The target is an RNHCP domain-containing protein from Streptosporangiales: MPRRTHLVCLPCRAAFKHDPFPQREHRCPRCGGPMVDAGPQLAVPPRRDRAGWRVLAGVLRAGVTFHPRCGCCNDGPGYRPRTPREFRRWDGP

The starting design is a 94-residue minibinder: SAAYRRIRFLFERLIRLLEKDPKAFESKEVKRLLRELARILRKEGFRDDARFLLNIIEKARKGLSERERKRGLRKVKFAYFFVEEDFKERKASQ

Structure prediction before any mutation:
């Protein structure tokens, strides 16, 4: 069964869980801005972690999301690169 | 700043070429752009980004798969985003 996804609002540094495969645009309930479907496998940074959110913003803008490659591979804890060096080393999608 | 404007120009040209043709990672023009961009980035204190760009040249010499080209373009875009953010922070600190 697919896990709920994270819809992320980058300006607010907030994430909202949503049923998988959102069928239309969802707006941030705090600021009204557009949100990004970042995927169920994202380890959402704490809101106070500005550096972590900056890395996440770069990752998402580069076109990388945290969706499973197959439905059977999604049992581990959430993940994100925490630093630019981690992203450079990461052999992700 | 003049350094930032040059860096932006080089990154945007590089990304445009790679989006149009991912096989351009192996071209002489992309190699030249990567070297020049790495040189300026090192001077401006972005050593890790400069090293990353030079490593692309070495990987491309051996040949890149389609997956490696897609990943490489994403990482170039990430480097550009982070360099831009750092320059914004430098201006905010003045």
């Amino acid at each position: 069964m697919p896990r709920r996804t994270h819809l992320v609002c980058l300006p607010c540094r907030a994430a909202f869980k949503h049923d998988p495969f959102p069928q239309r645009e969802h707006r941030c309930p705090r600021c009204g801005g557009p949100m990004v479907d970042a995927g169920p496998q994202l380890a959402v940074p704490p809101r106070r972690d500005r550096a972590g959110w900056r890395v996440l913003a770069g990752v998402l803008r580069a076109g990388v999301t945290f969706h499973p490659r197959c439905g059977c591979c999604n049992d581990g804890p959430g993940y994100r690169p925490r630093t630019p060096r981690e992203f450079r080393r990461w052999d992700g999608p | 700043s003049a350094a930032y404007r040059r860096i932006r120009f080089l990154f945007e040209r590089l990304i445009r070429l790679l989006e149009k043709d991912p096989k351009a990672f192996e071209s002489k023009e992309v190699k030249r752009l990567l070297r020049e961009l790495a040189r300026i980035l090192r001077k401006e204190g972005f050593r890790d980004d400069a090293r990353f760009l030079l490593n692309i040249i070495e990987k491309a010499r051996k040949g890149l798969s389609e997956r490696e080209r897609k990943r490489g373009l994403r990482k170039v875009k990430f480097a550009y985003f982070f360099v831009e953010e750092d320059f914004k922070e430098r201006k905010a600190s003045q």

The site centres on two helical stretches of the target, where V55, G58, V59, P84 and F87 form a nonpolar patch bordered by R54, R61 and R88. The binder faces it with helices 4 and 5. Every structure and outcome here is a computational prediction, not a measurement. Each mutant is compared with the parent, the best design so far, and residues belong to the binder unless marked as the target's.

Does swapping F82, which packs against target R54 and P84, to tyrosine (F82Y) enhance binding? Yes, predicted binding improves greatly, and this mutant becomes the parent. Y82 keeps those contacts, adds target V55 and hydrogen-bonds to target R54, while E85 and D86 gain salt bridges. A ring with a polar tip probably suits this border between nonpolar and charged surface.

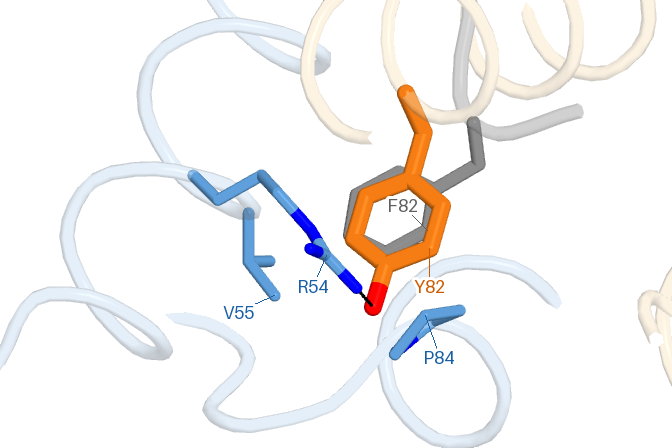
F82Y beside target R54, V55 and P84, with the old side chain gray, the new one orange and the target's residues blue. In every panel, a dashed line is a polar contact in that particular model; the description keeps to bonds found in a majority of the models.

F81 rests on target R61 and A62, and Y82 on target R54, V55 and P84. Does F81Q with Y82E help or harm? It harms predicted binding. Q81 hydrogen-bonds to target R61 and E82 forms salt bridges with target R54 and R88, but the pose shifts and F78 loses target G58 and V59. The polar links apparently cannot replace the rings' packing.

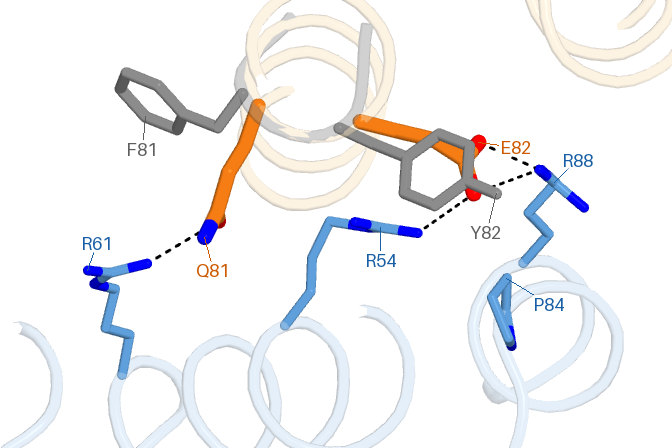
Y82E and F81Q with target R54, R61, P84 and R88, the old binder laid onto the new pose.

Should we worry about pairing K77L, where the lysine touches target A62, with Y82E, where the ring meets target R54, V55 and P84? Yes, binding is predicted to worsen sharply. No reliable pose emerges, so contacts cannot explain the loss, and neither swap can be blamed alone.

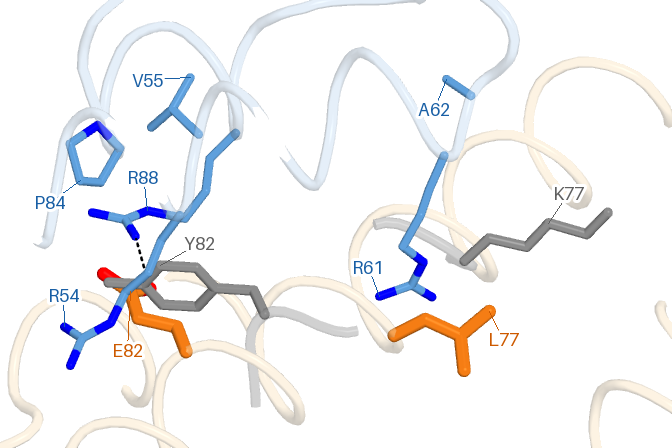
Y82E and K77L with target R54, V55, R61, A62, P84 and R88.

R67 only grazes target D91, while D86 forms a salt bridge with target R54. Is R67V with D86V a downgrade? No, it is a predicted upgrade, and both swaps pass into the parent. V67 makes no lasting contact, and V86 packs against target R54, whose long side chain may welcome a nonpolar neighbour. The contacts do not show which swap helps. Y82 loses its hydrogen bond, so that bond seems dispensable.

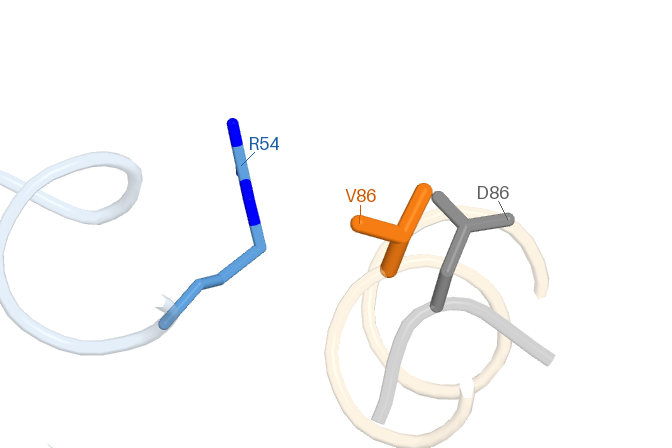
D86V beside target R54.

F81 lies against target R61 and A62, and E89 touches target R50 and pairs with target R54. In short, what effect should F81L with E89Q have? It is expected to diminish binding greatly. The complex cannot be placed with confidence. Losing a flat ring, an acid beside arginines, or both could be responsible.

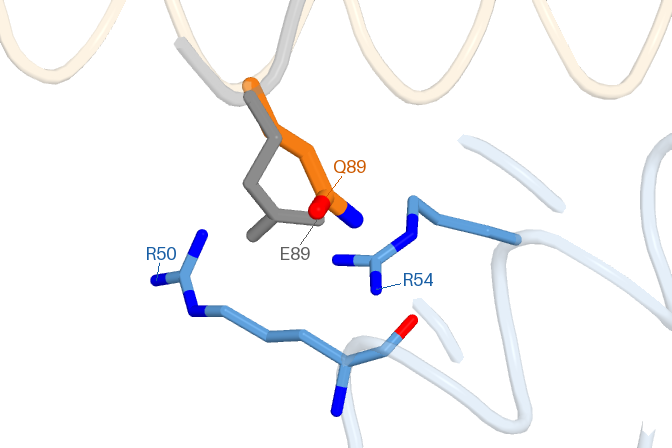
E89Q with target R50 and R54, the mutant laid onto the earlier design's pose.

K75 hydrogen-bonds to the backbone of target R88 and G92 and packs against target R88 and D91. What is the expected outcome of K75R? Probably much weaker binding, with no dependable pose. The charge is unchanged, so arginine's broader tip may simply not fit where lysine's compact amine meets the backbone.

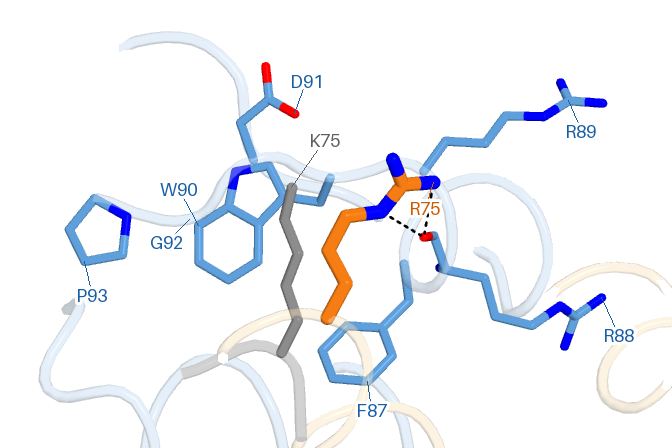
K75R with target F87, R88, R89, W90, D91, G92 and P93.

F52 leans on target R88, and F78 fills the patch of target V55, G58, V59, P84 and F87. Does F52W with F78P enhance binding? No, it reduces predicted binding. W52 finds no consistent contact, and P78 touches target A62, F87 and W90, leaving most of the patch. D49 loses its salt bridge to target R88, though D48 gains one. Lost ring packing is a likely cause.

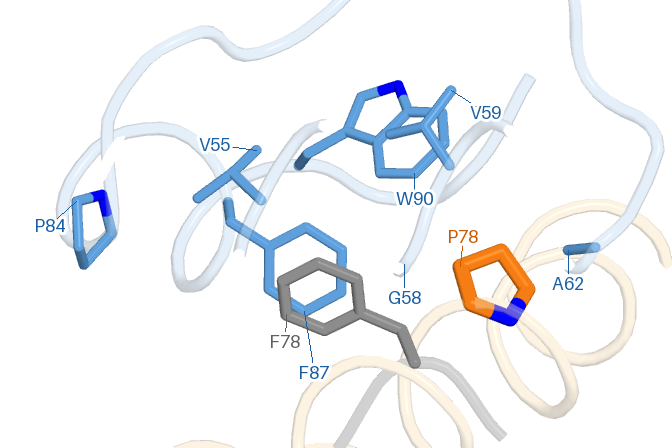
F78P with target V55, G58, V59, A62, P84, F87 and W90.

R74 packs against target V64 and pairs with target D91, while Y82 covers target R54, V55 and P84. Does R74A with Y82Q help or harm? It harms, the prediction says. A74 only brushes the target, and Q82 trades the ring's packing for a hydrogen bond to the backbone of target R54. Either loss could account for the decline.

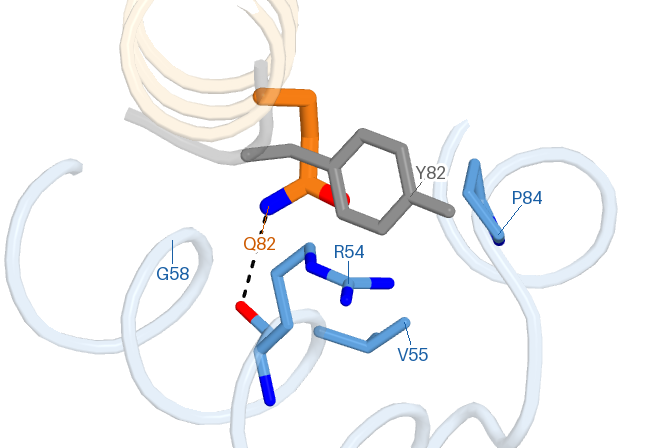
Y82Q with target R54, V55, G58 and P84.

Is there cause for concern in F81W with Y82M, given that F81 contacts target R61 and A62, and Y82 target R54, V55 and P84? Yes, predicted binding falls steeply. W81 lies over target A57, G58 and R61, and M82 keeps target R54 and V55 but misses P84. E85 and V86 also lose packing, which suggests that shape matters here beyond nonpolar bulk.

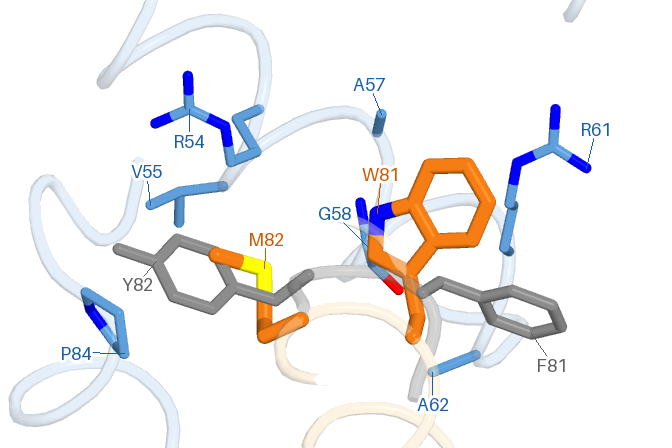
Y82M and F81W with target R54, V55, A57, G58, R61, A62 and P84.

F52 sits against target R88, and F81 against target R61 and A62. Should F52I with F81Y count as a downgrade? Yes, a predicted downgrade. I52 still touches target R88, and Y81 keeps only target R61. K75 stops packing on target R88 and E85 loses its salt bridge to target R61, so the cost could come from either swap.

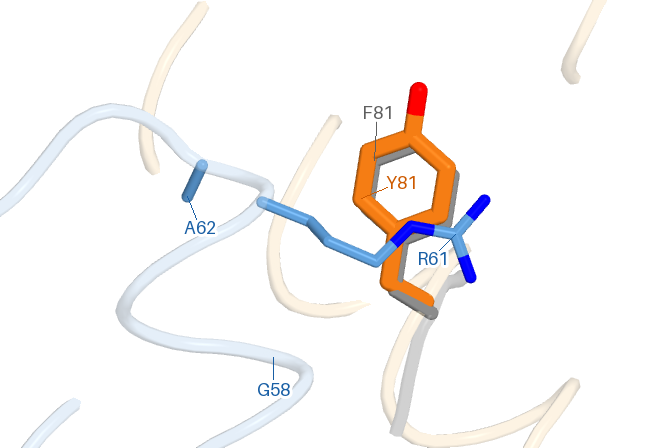
F81Y with target G58, R61 and A62.

Briefly, what should F78P do by itself, replacing the ring that spans target V55, G58, V59, P84 and F87? It is expected to weaken binding severely. P78 again meets target A62, F87 and W90. Proline is probably too small for the patch, and it lacks the backbone hydrogen a helix needs. The contacts do not explain why it fared less badly alongside F52W.

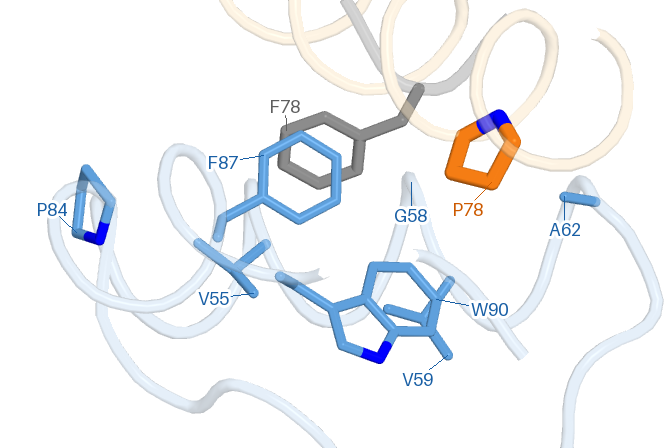
F78P alone, with target V55, G58, V59, A62, P84, F87 and W90.

V86 packs against target R54, so what outcome is expected from V86I? Probably unchanged binding, and the parent keeps valine. I86 makes the same contact, and its extra carbon seems to add nothing useful.

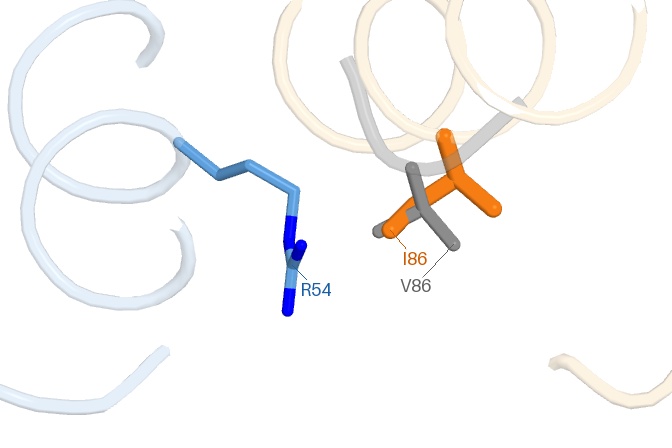
V86I beside target R54.

F81 touches target R61 and A62, while E89 touches target R50 and forms a salt bridge with target R54. Does F81Y with E89D enhance binding? Yes, predicted binding improves, and this mutant is the new parent. Y81 rests on target R61, D89 forms salt bridges with target R13, R50 and R54, and E85 switches from target R61 to R13. The shorter acid may sit better among these arginines, though neither swap is tested alone.

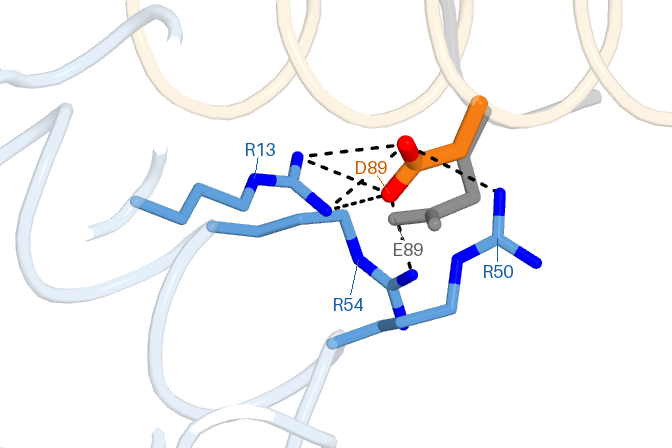
E89D with target R13, R50 and R54.

F78 occupies the patch of target V55, G58, V59, P84 and F87, and K88 sits near the like-charged target R61. Does F78H with K88R help or harm? It harms predicted binding badly. The pose shifts, H78 contacts target F87, W90 and the backbone of G92, and the binder's R88 has no stable partner. A smaller, more polar ring probably suits the patch poorly.

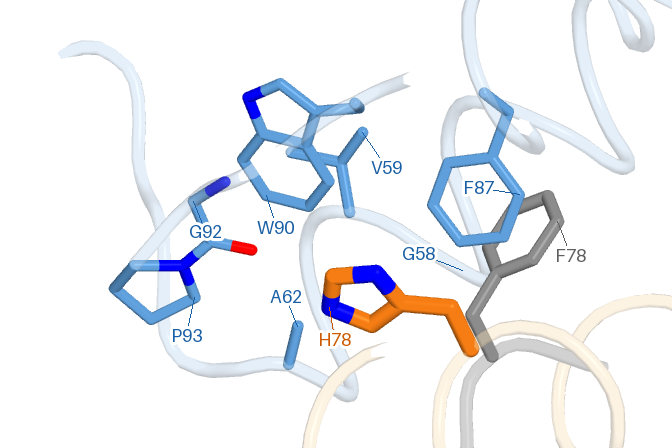
F78H with target G58, V59, A62, F87, W90, G92 and P93.

D48 pairs with target R85, and R74 pairs with target D91 and packs against target V64. Need we worry about D48Y with R74F? Yes, binding is predicted to be far poorer. Y48 merely skims target R88, and F74 skims target A62, V64, F87 and P93. The rings appear to give up salt bridges without gaining firm packing.

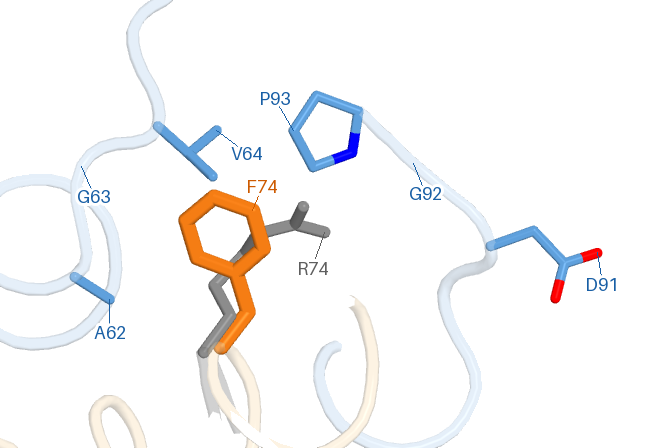
R74F with target A62, G63, V64, D91, G92 and P93.

F52 packs against target R88, whereas I57 has no regular contact with the target. Is F52I with I57L a step down? Yes, a large predicted one. I52 retains target R88 and L57 stays off the interface, but D48 and R74 lose their salt bridges to target R85 and D91 as other pairings form. K75 stops packing on target R88, as in the other F52I mutant, hinting that the ring supports this region. I57L may also disturb the binder's own fold.

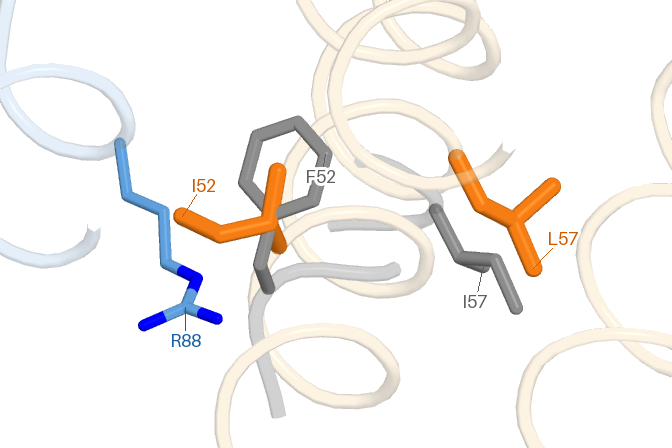
F52I and I57L, shown with target R88.

F78 lies across target V55, G58, V59, P84 and F87, and K88 is close to target R61. What should F78R with K88A do? It is expected to diminish binding drastically, and no trustworthy pose is found. A positive charge in a nonpolar patch ringed by arginines is the likelier culprit, although K88A is not tested separately.

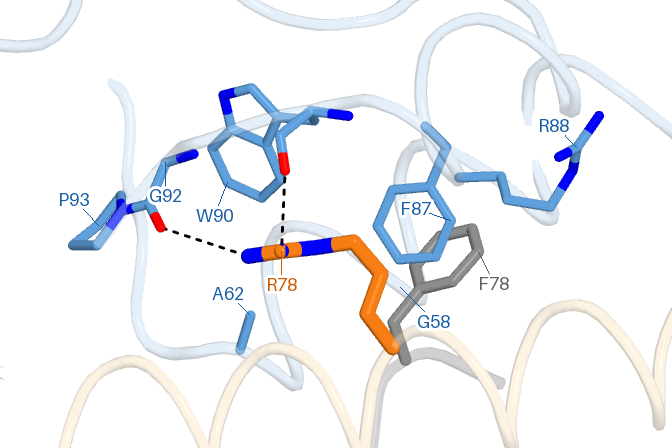
F78R with target G58, A62, F87, R88, W90, G92 and P93.

The best design carries R67V, F81Y, F82Y, D86V and E89D. It has a confidently modelled interface and is predicted to bind far better than the start: SAAYRRIRFLFERLIRLLEKDPKAFESKEVKRLLRELARILRKEGFRDDARFLLNIIEKARKGLSEVERKRGLRKVKFAYYYVEEVFKDRKASQ

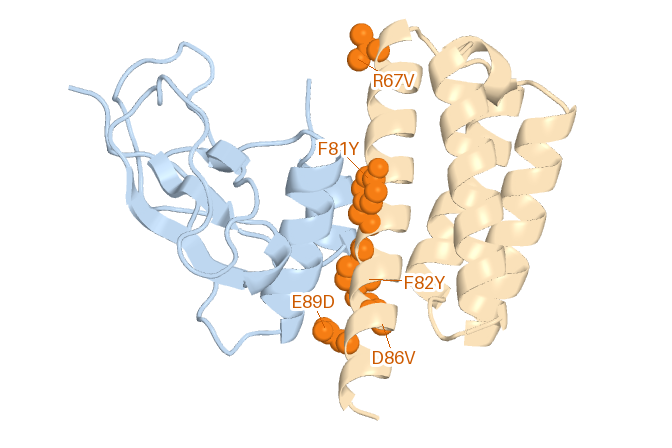
The whole final complex, with the target pale blue, the binder pale orange and the side chains that differ from the start as orange spheres.

For this target, the predictions favor a nonpolar centre on helix 5 with well-placed charges around it. Position 78 wants phenylalanine on the patch of target V55, G58, V59, P84 and F87. Position 82 does best with tyrosine against target R54, V55 and P84, and position 81 with tyrosine or phenylalanine against target R61. Valine or isoleucine serves at 86.

At the rim, the favored design sets the acids D48, D49, E84, E85 and D89 against the target's arginines. It keeps F52 on target R88, K75 at that residue's backbone, and R74 paired with target D91.

The predictions argue most directly against proline at 78 and arginine at 75. With less certainty, since these swaps come in pairs, they also disfavor polar residues at 78, non-aromatic residues at 81 and 82, replacing F52, and giving up the charges at 48, 74 and 89.